Editing a minibinder against ribosome-binding factor A

Ribosome-binding factor A is a bacterial protein that helps the small ribosomal subunit mature. The target here came from the Terrabacteria group, and its site consisted mostly of two loops mixing exposed hydrophobic side chains with charged ones.

Target sequence: MAYGKAHLEAQLKRALAEEIQALEDPRLFLLTVEAVRLSKDGSVLSVYVEAFREEEGALRALSRAERRLVAALARRVRMRRLPRLEFLPWRASPA

Starting binder, 64 residues: SELEEEAERAIKKMKKYQKEYFELAKELEEDDSEEIKERMEEILEYLIKDFERWVELMEELENQ

Co-folded model of the target and the binder:
Amino acid sequence: MAYGKAHLEAQLKRALAEEIQALEDPRLFLLTVEAVRLSKDGSVLSVYVEAFREEEGALRALSRAERRLVAALARRVRMRRLPRLEFLPWRASPA
Amino acid sequence: SELEEEAERAIKKMKKYQKEYFELAKELEEDDSEEIKERMEEILEYLIKDFERWVELMEELENQ
């Protein structure tokens, strides 16, 4: 599914990038959200990121913030269901 | 606590530097200026120093 899903993913990417910066966590400064991919059933959002320095620390900080980030997405983007978030380094994204 | 307050100040400095970095990145798109590139590199050095200080503070707080 490419048309409606792609627009939703763009909305989620934008919202997520803004909410990550709102965390004001130094491990996440200059971190960019490169892509997001929503699973077919909407249960998992794969979030591909590029960290500025400490990749493992950044990924752990994002995972610790998962509940807060999901709640923030729910306030900003209409979704059929609330996904879990899976944070992955951008270099691990499919080619 | 005083350690927590110092950590908050470090975060505020890093936020200010991050904002300036992104603003310069926008300017660089319109003006491929060596002066802008040099300032951006300087900001990264400050961010790294502030980040290292913040890590030290967090480790100290965890050991209390």
């Amino acid at each position: 599914m490419a048309y409606g899903k792609a627009h939703l993913e763009a909305q989620l990417k934008r919202a997520l990038a803004e909410e990550i910066q709102a965390l004001e966590d130094p491990r996440l400064f200059l971190l960019t959200v490169e892509a997001v991919r929503l699973s077919k059933d909407g249960s998992v959002l794969s979030v591909y990121v590029e960290a500025f320095r400490e990749e493992e620390g950044a990924l752990r900080a994002l995972s610790r913030a998962e509940r807060r980030l999901v709640a923030a997405l729910a306030r900003r983007v209409r979704m059929r269901r609330l996904p879990r978030l899976e944070f992955l380094p951008w270099r691990a994204s499919p080619a | 606590s005083e350690l927590e307050e110092e950590a908050e100040r470090a975060i505020k400095k890093m936020k200010k530097y991050q904002k300036e970095y992104f603003e310069l990145a926008k300017e660089l798109e319109e003006d491929d200026s060596e002066e802008i590139k040099e300032r951006m590199e300087e900001i990264l050095e400050y961010l790294i120093k502030d980040f290292e200080r913040w890590v030290e503070l967090m480790e100290e707080l965890e050991n209390q």

The binder's two helices lay against the target's loops at E24 to L30 and F52 to E54. A script chose the edits, applying them each time to the best design so far, the current lead. All structures and binding effects described here were computed, not measured at the bench.

The first design combined Q18→N in helix 1 with L44→K in helix 2, and came out far ahead in the prediction. Like the glutamine, N18 touched the target's F29 and hydrogen-bonded to the backbone of target L30, but the shorter amide also bonded to target Q21. Binder residue 44 moved from target F52 to L30. The added bond may have helped, though neither edit was tested alone. This became the current lead.

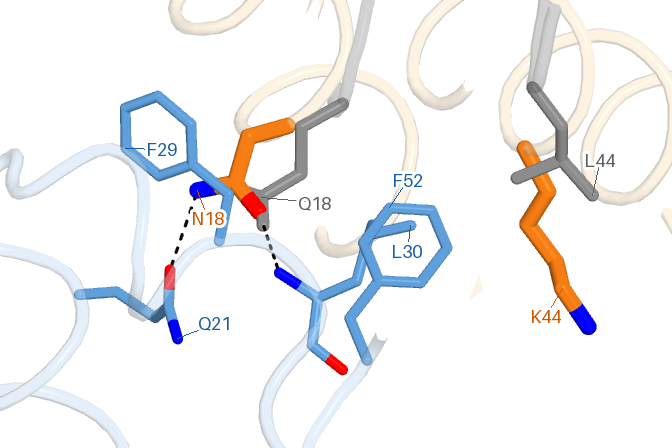
Q18→N and L44→K near target Q21, F29, L30 and F52, with old side chains gray, new ones orange and target residues blue. Throughout, dashed lines are the polar contacts of just the one model drawn; the discussion ignores those that don't recur across predictions.

With I48→E and F51→T, both in helix 2, predicted affinity was lower. E48 still lay against the target's F52, while the small threonine kept the phenylalanine's contact with target R53 but lost E54. The salt bridge from binder E52 to R53 also disappeared. Reduced coverage of this loop was a plausible cause, and both edits were dropped.

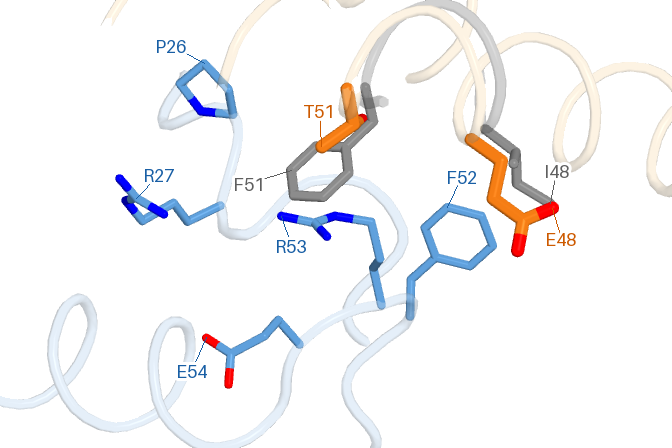
I48→E and F51→T beside target P26, R27, F52, R53 and E54.

The design carrying I48→N and E52→S was predicted to bind more tightly. Where isoleucine had only touched the target's F52, N48 also reached target R53, hydrogen-bonding through both side chain and backbone. Binder S52 replaced a salt bridge to that arginine with a hydrogen bond. Short polar groups seemed to suit R53, and this design took over as the current lead.

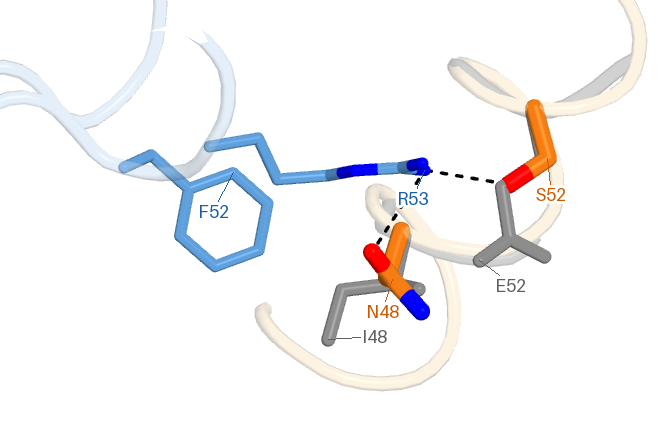
I48→N and E52→S with target F52 and R53.

Pairing N18→H with V55→E put the next design far behind in the prediction. Histidine rested against the target's Q21, F29 and L30 without the asparagine's hydrogen bonds. In helix 2, E55 formed a salt bridge to target R53 where valine had made no steady contact. That new bridge did not rescue the design, and the lead stood.

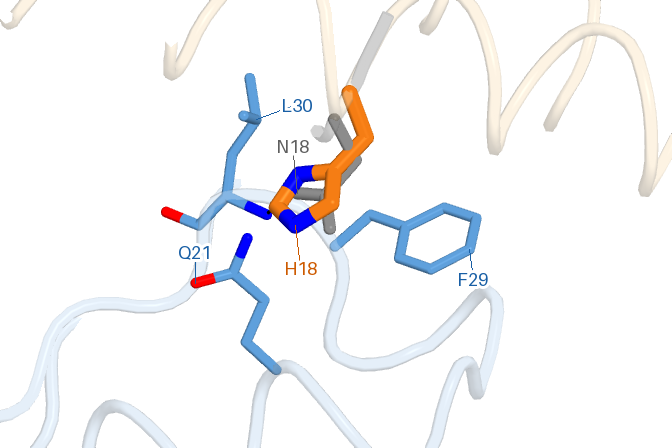
N18→H among target Q21, F29 and L30.

N18→H together with F51→Y was also predicted to bind much more weakly. This time histidine kept the bond to the target's L30 backbone, but not the one to Q21. The tyrosine left target E54 for P26 and R27, and binder W54 lost its contact with R27. Histidine was common to this result and the previous one, making it a suspect. Neither edit was kept.

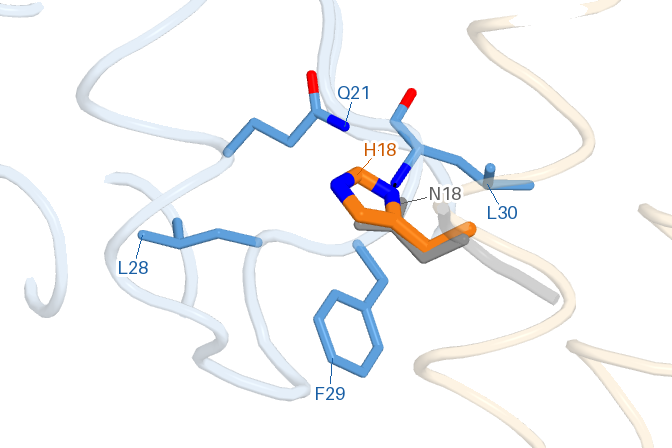
N18→H beside target Q21, L28, F29 and L30.

Next came K19→D in helix 1 and L47→G in helix 2, and predicted affinity was higher. Binder position 19 had no steady target contact before or after. Leucine had leaned on the target's F29, L30 and F52, whereas glycine only grazed F29. Meanwhile the binder's Y17, N18 and F22 gained contacts with target F29, L30 and T32, respectively. Removing bulk may have let helix 1 settle against the target, although the charge reversal could also have contributed. Both edits entered the current lead.

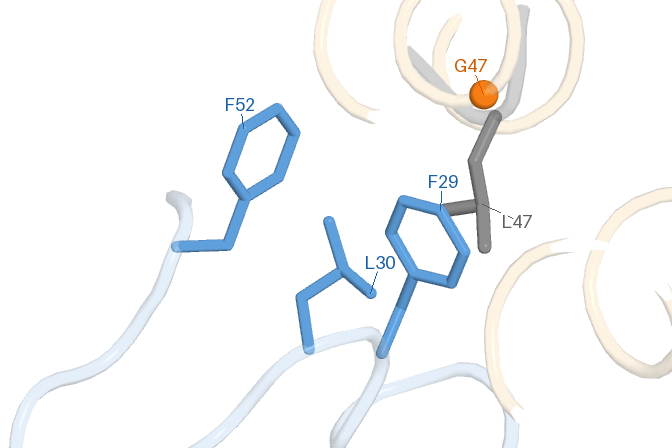
L47→G facing target F29, L30 and F52.

A design with N18→L and W54→Q came out far behind in the prediction. It yielded no reliable binding arrangement, so its contacts could not be read. Leucine lacks the amide that had bonded to the target's Q21 and L30, and glutamine lacks the broad ring that had covered target P26 and R27. Either loss could have mattered, and the lead was unchanged.

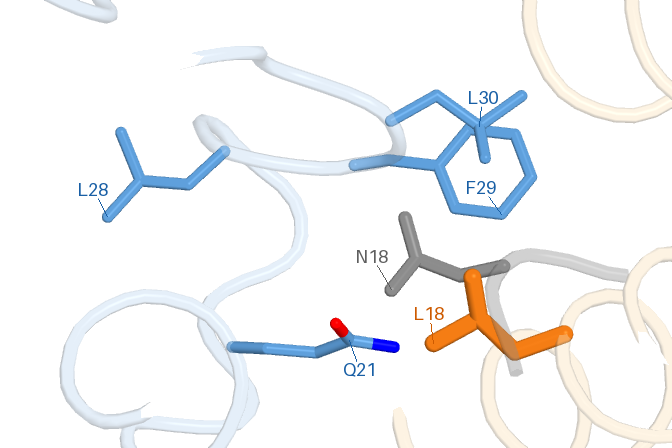
N18→L with target Q21, L28, F29 and L30.

N18→H and V55→E returned, now on the newer lead, and predicted affinity was much lower. Here histidine preserved the hydrogen bonds to the target's Q21 and L30, so missing bonds could not explain every histidine result. Binder F22 slid off target L30 and T32, perhaps displaced by the larger ring at 18. Binder E55 again bridged to target R53, but also sat near the like charge of target E54. The pair was discarded.

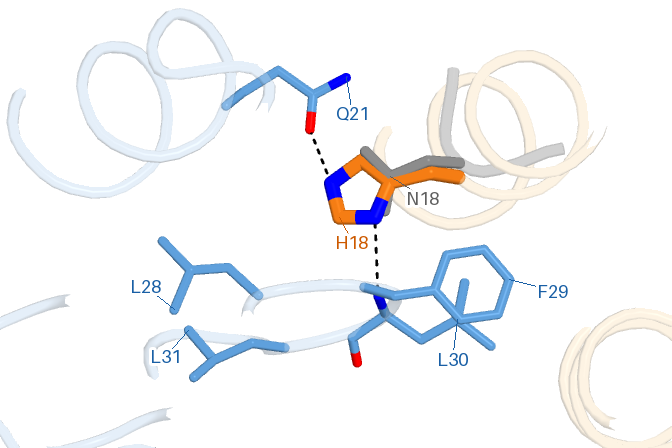
N18→H next to target Q21, L28, F29, L30 and L31.

The helix 1 edits I11→F and K15→S gave a design predicted to bind far more weakly. Phenylalanine kept the isoleucine's contact with the target's P26 and extended to E24. Serine, short and uncharged, lost the lysine's salt bridge to target E24 and made no steady contact. Leaving that acid without its partner, beside a greasy ring, was probably unfavorable. The lead stayed.

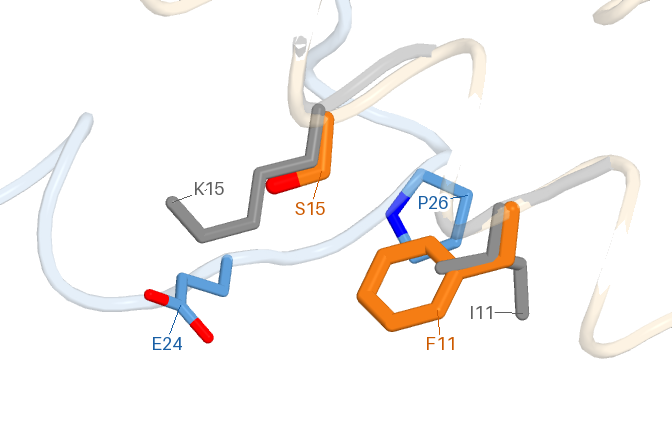
I11→F and K15→S near target E24 and P26.

With S52→A and W54→H in helix 2, the design fell far behind in the prediction. Alanine had no hydroxyl to bond to the target's R53, and histidine touched target P26 but missed R27, which the larger tryptophan had reached. A new salt bridge from binder E62 to R27 did not make up the difference. Both edited positions had lost contacts, so the cause remained unresolved, and neither edit was retained.

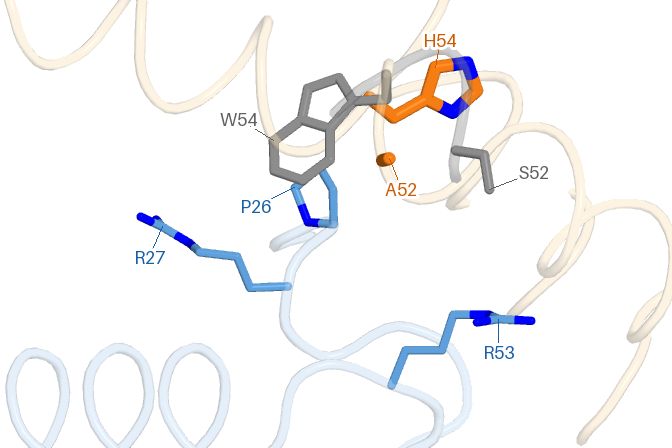
S52→A and W54→H with target P26, R27 and R53.

Predicted affinity was lower for I11→A plus S52→D. Alanine only brushed the target's P26, which isoleucine had rested against, while aspartate turned the serine's hydrogen bond with target R53 into a salt bridge. Since the arginine still had a partner, thinner hydrophobic cover on the proline seemed the likelier cost. The current lead held.

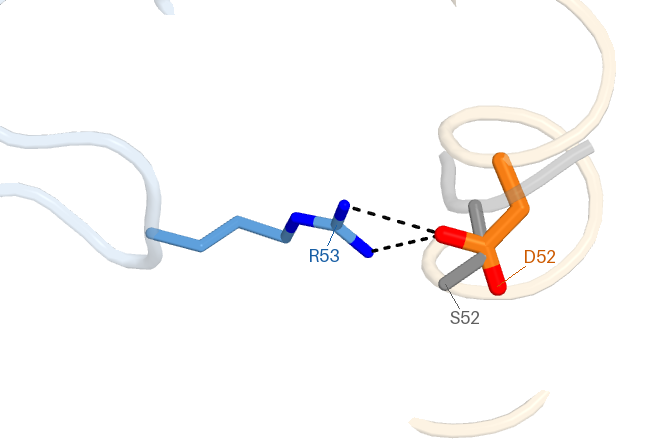
S52→D beside target R53.

Y21→V in helix 1 and N48→H in helix 2 left the design far behind in the prediction. Valine still touched the target's L30, as tyrosine had. Histidine lay against target F52 and R53, with a backbone hydrogen bond replacing the asparagine's side-chain bond to R53. The binder also shifted, and its F22 lost target L30 and T32. Either size change might have disturbed the fit, and both were set aside.

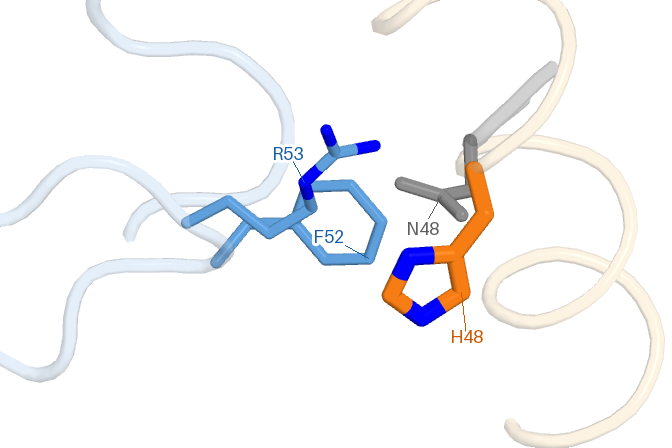
N48→H against target F52 and R53.

The design that swapped aromatic rings for branched side chains, F22→V and F51→I, was predicted to bind much more weakly. Valine retained the target's Q21 but lost L30 and T32. Isoleucine kept target E54 and traded F29 and R53 for L30. The binder moved, and its K15 no longer bridged to target E24. The rings may have helped hold both helices in place, and the lead kept them.

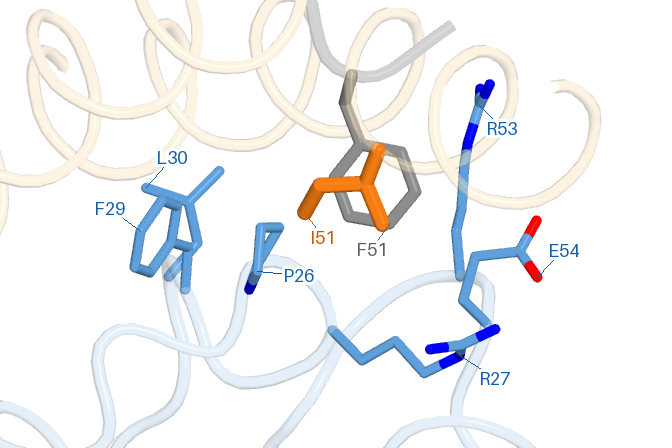
F51→I amid target P26, R27, F29, L30, R53 and E54.

K15→Y with F22→W came out behind in the prediction. Tyrosine gave up the salt bridge to the target's E24 but hydrogen-bonded to the backbone at target D25, L28 and F29. Tryptophan touched the same target residues as the phenylalanine before it, Q21, L30 and T32. The richer network did not explain the decline, although, as with serine at 15, the missing positive charge might have. The lead did not change.

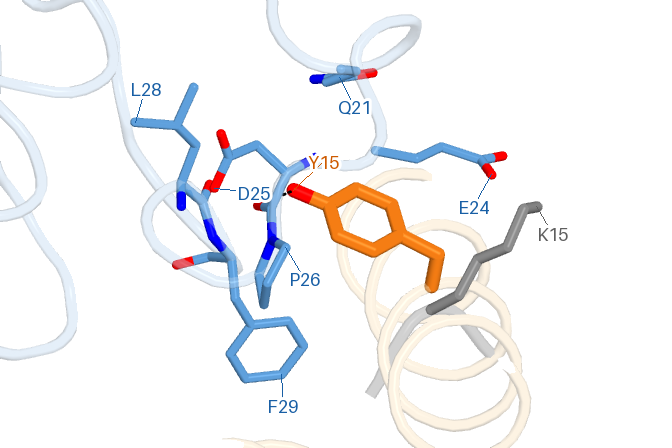
K15→Y alongside target Q21, E24, D25, P26, L28 and F29.

For N48→S and S52→D, predicted affinity was about the same. Serine stayed against the target's F52 but lost the hydrogen bond to R53, while aspartate formed a salt bridge to that arginine in place of a hydrogen bond. The changes may have offset each other. Aspartate was evidently tolerated here, which cast more suspicion on I11→A in their earlier pairing. The current lead remained.

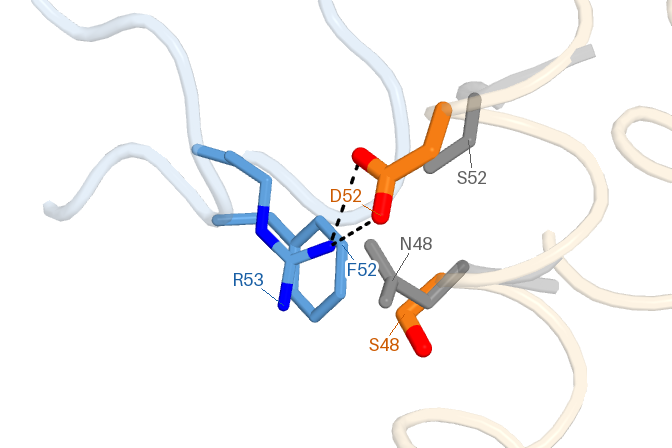
N48→S and S52→D by target F52 and R53.

M14→S in helix 1 with G47→W in helix 2 was predicted to bind far more weakly. Serine kept the methionine's contact with the target's F29 but lost P26. Tryptophan spread across target F29, L30, F52 and R53, where glycine had hardly touched anything, and binder Y17 and F51 both lost F29. As with the original leucine, bulk at 47 may have crowded out neighbors, though the lost methionine could have mattered too. Both edits were dropped.

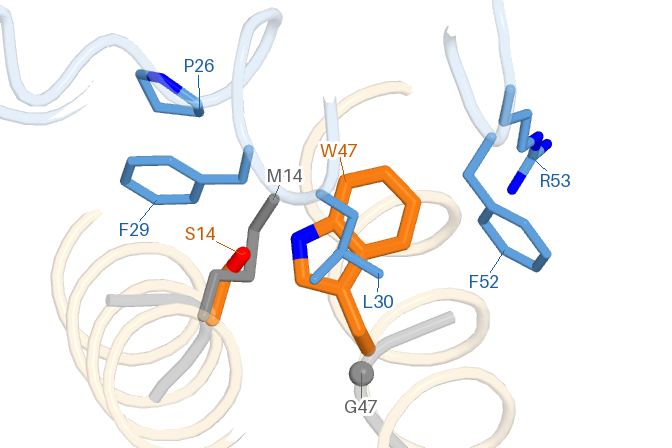
M14→S and G47→W around target P26, F29, L30, F52 and R53.

The best design overall carried Q18→N, K19→D, L44→K, L47→G, I48→N and E52→S. It came out far ahead of the start in the prediction, with a confidently modelled interface.

Final sequence: SELEEEAERAIKKMKKYNDEYFELAKELEEDDSEEIKERMEEIKEYGNKDFSRWVELMEELENQ

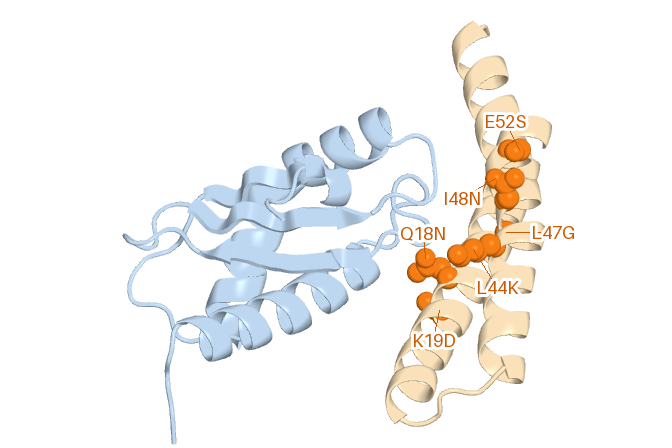
The whole final complex, with the target pale blue, the binder pale orange and side chains that differ from the start as orange spheres.

Because edits came in pairs, what this target wants could only be inferred. On its first loop, the predictions favored hydrophobic cover: binder I11, M14 and W54 on target P26, with W54 also reaching R27, and binder Y17, Y21, F22 and F51 around target F29 and L30. They also favored a positive K15 opposite target E24, and a compact amide, N18, bonding to target Q21 and the L30 backbone.

On the second loop, they favored binder K44 beside target F52, F51 against target R53 and E54, and short polar residues facing R53, either N48 with S52 or S48 with D52. Binder position 47 did best with glycine. The changes to avoid, going by the predictions, were bulk at 47, histidine or leucine at 18, loss of the charge at 15, and shrinking the hydrophobic side chains over the loops. Extra contacts or a new salt bridge were no guarantee of tighter predicted binding.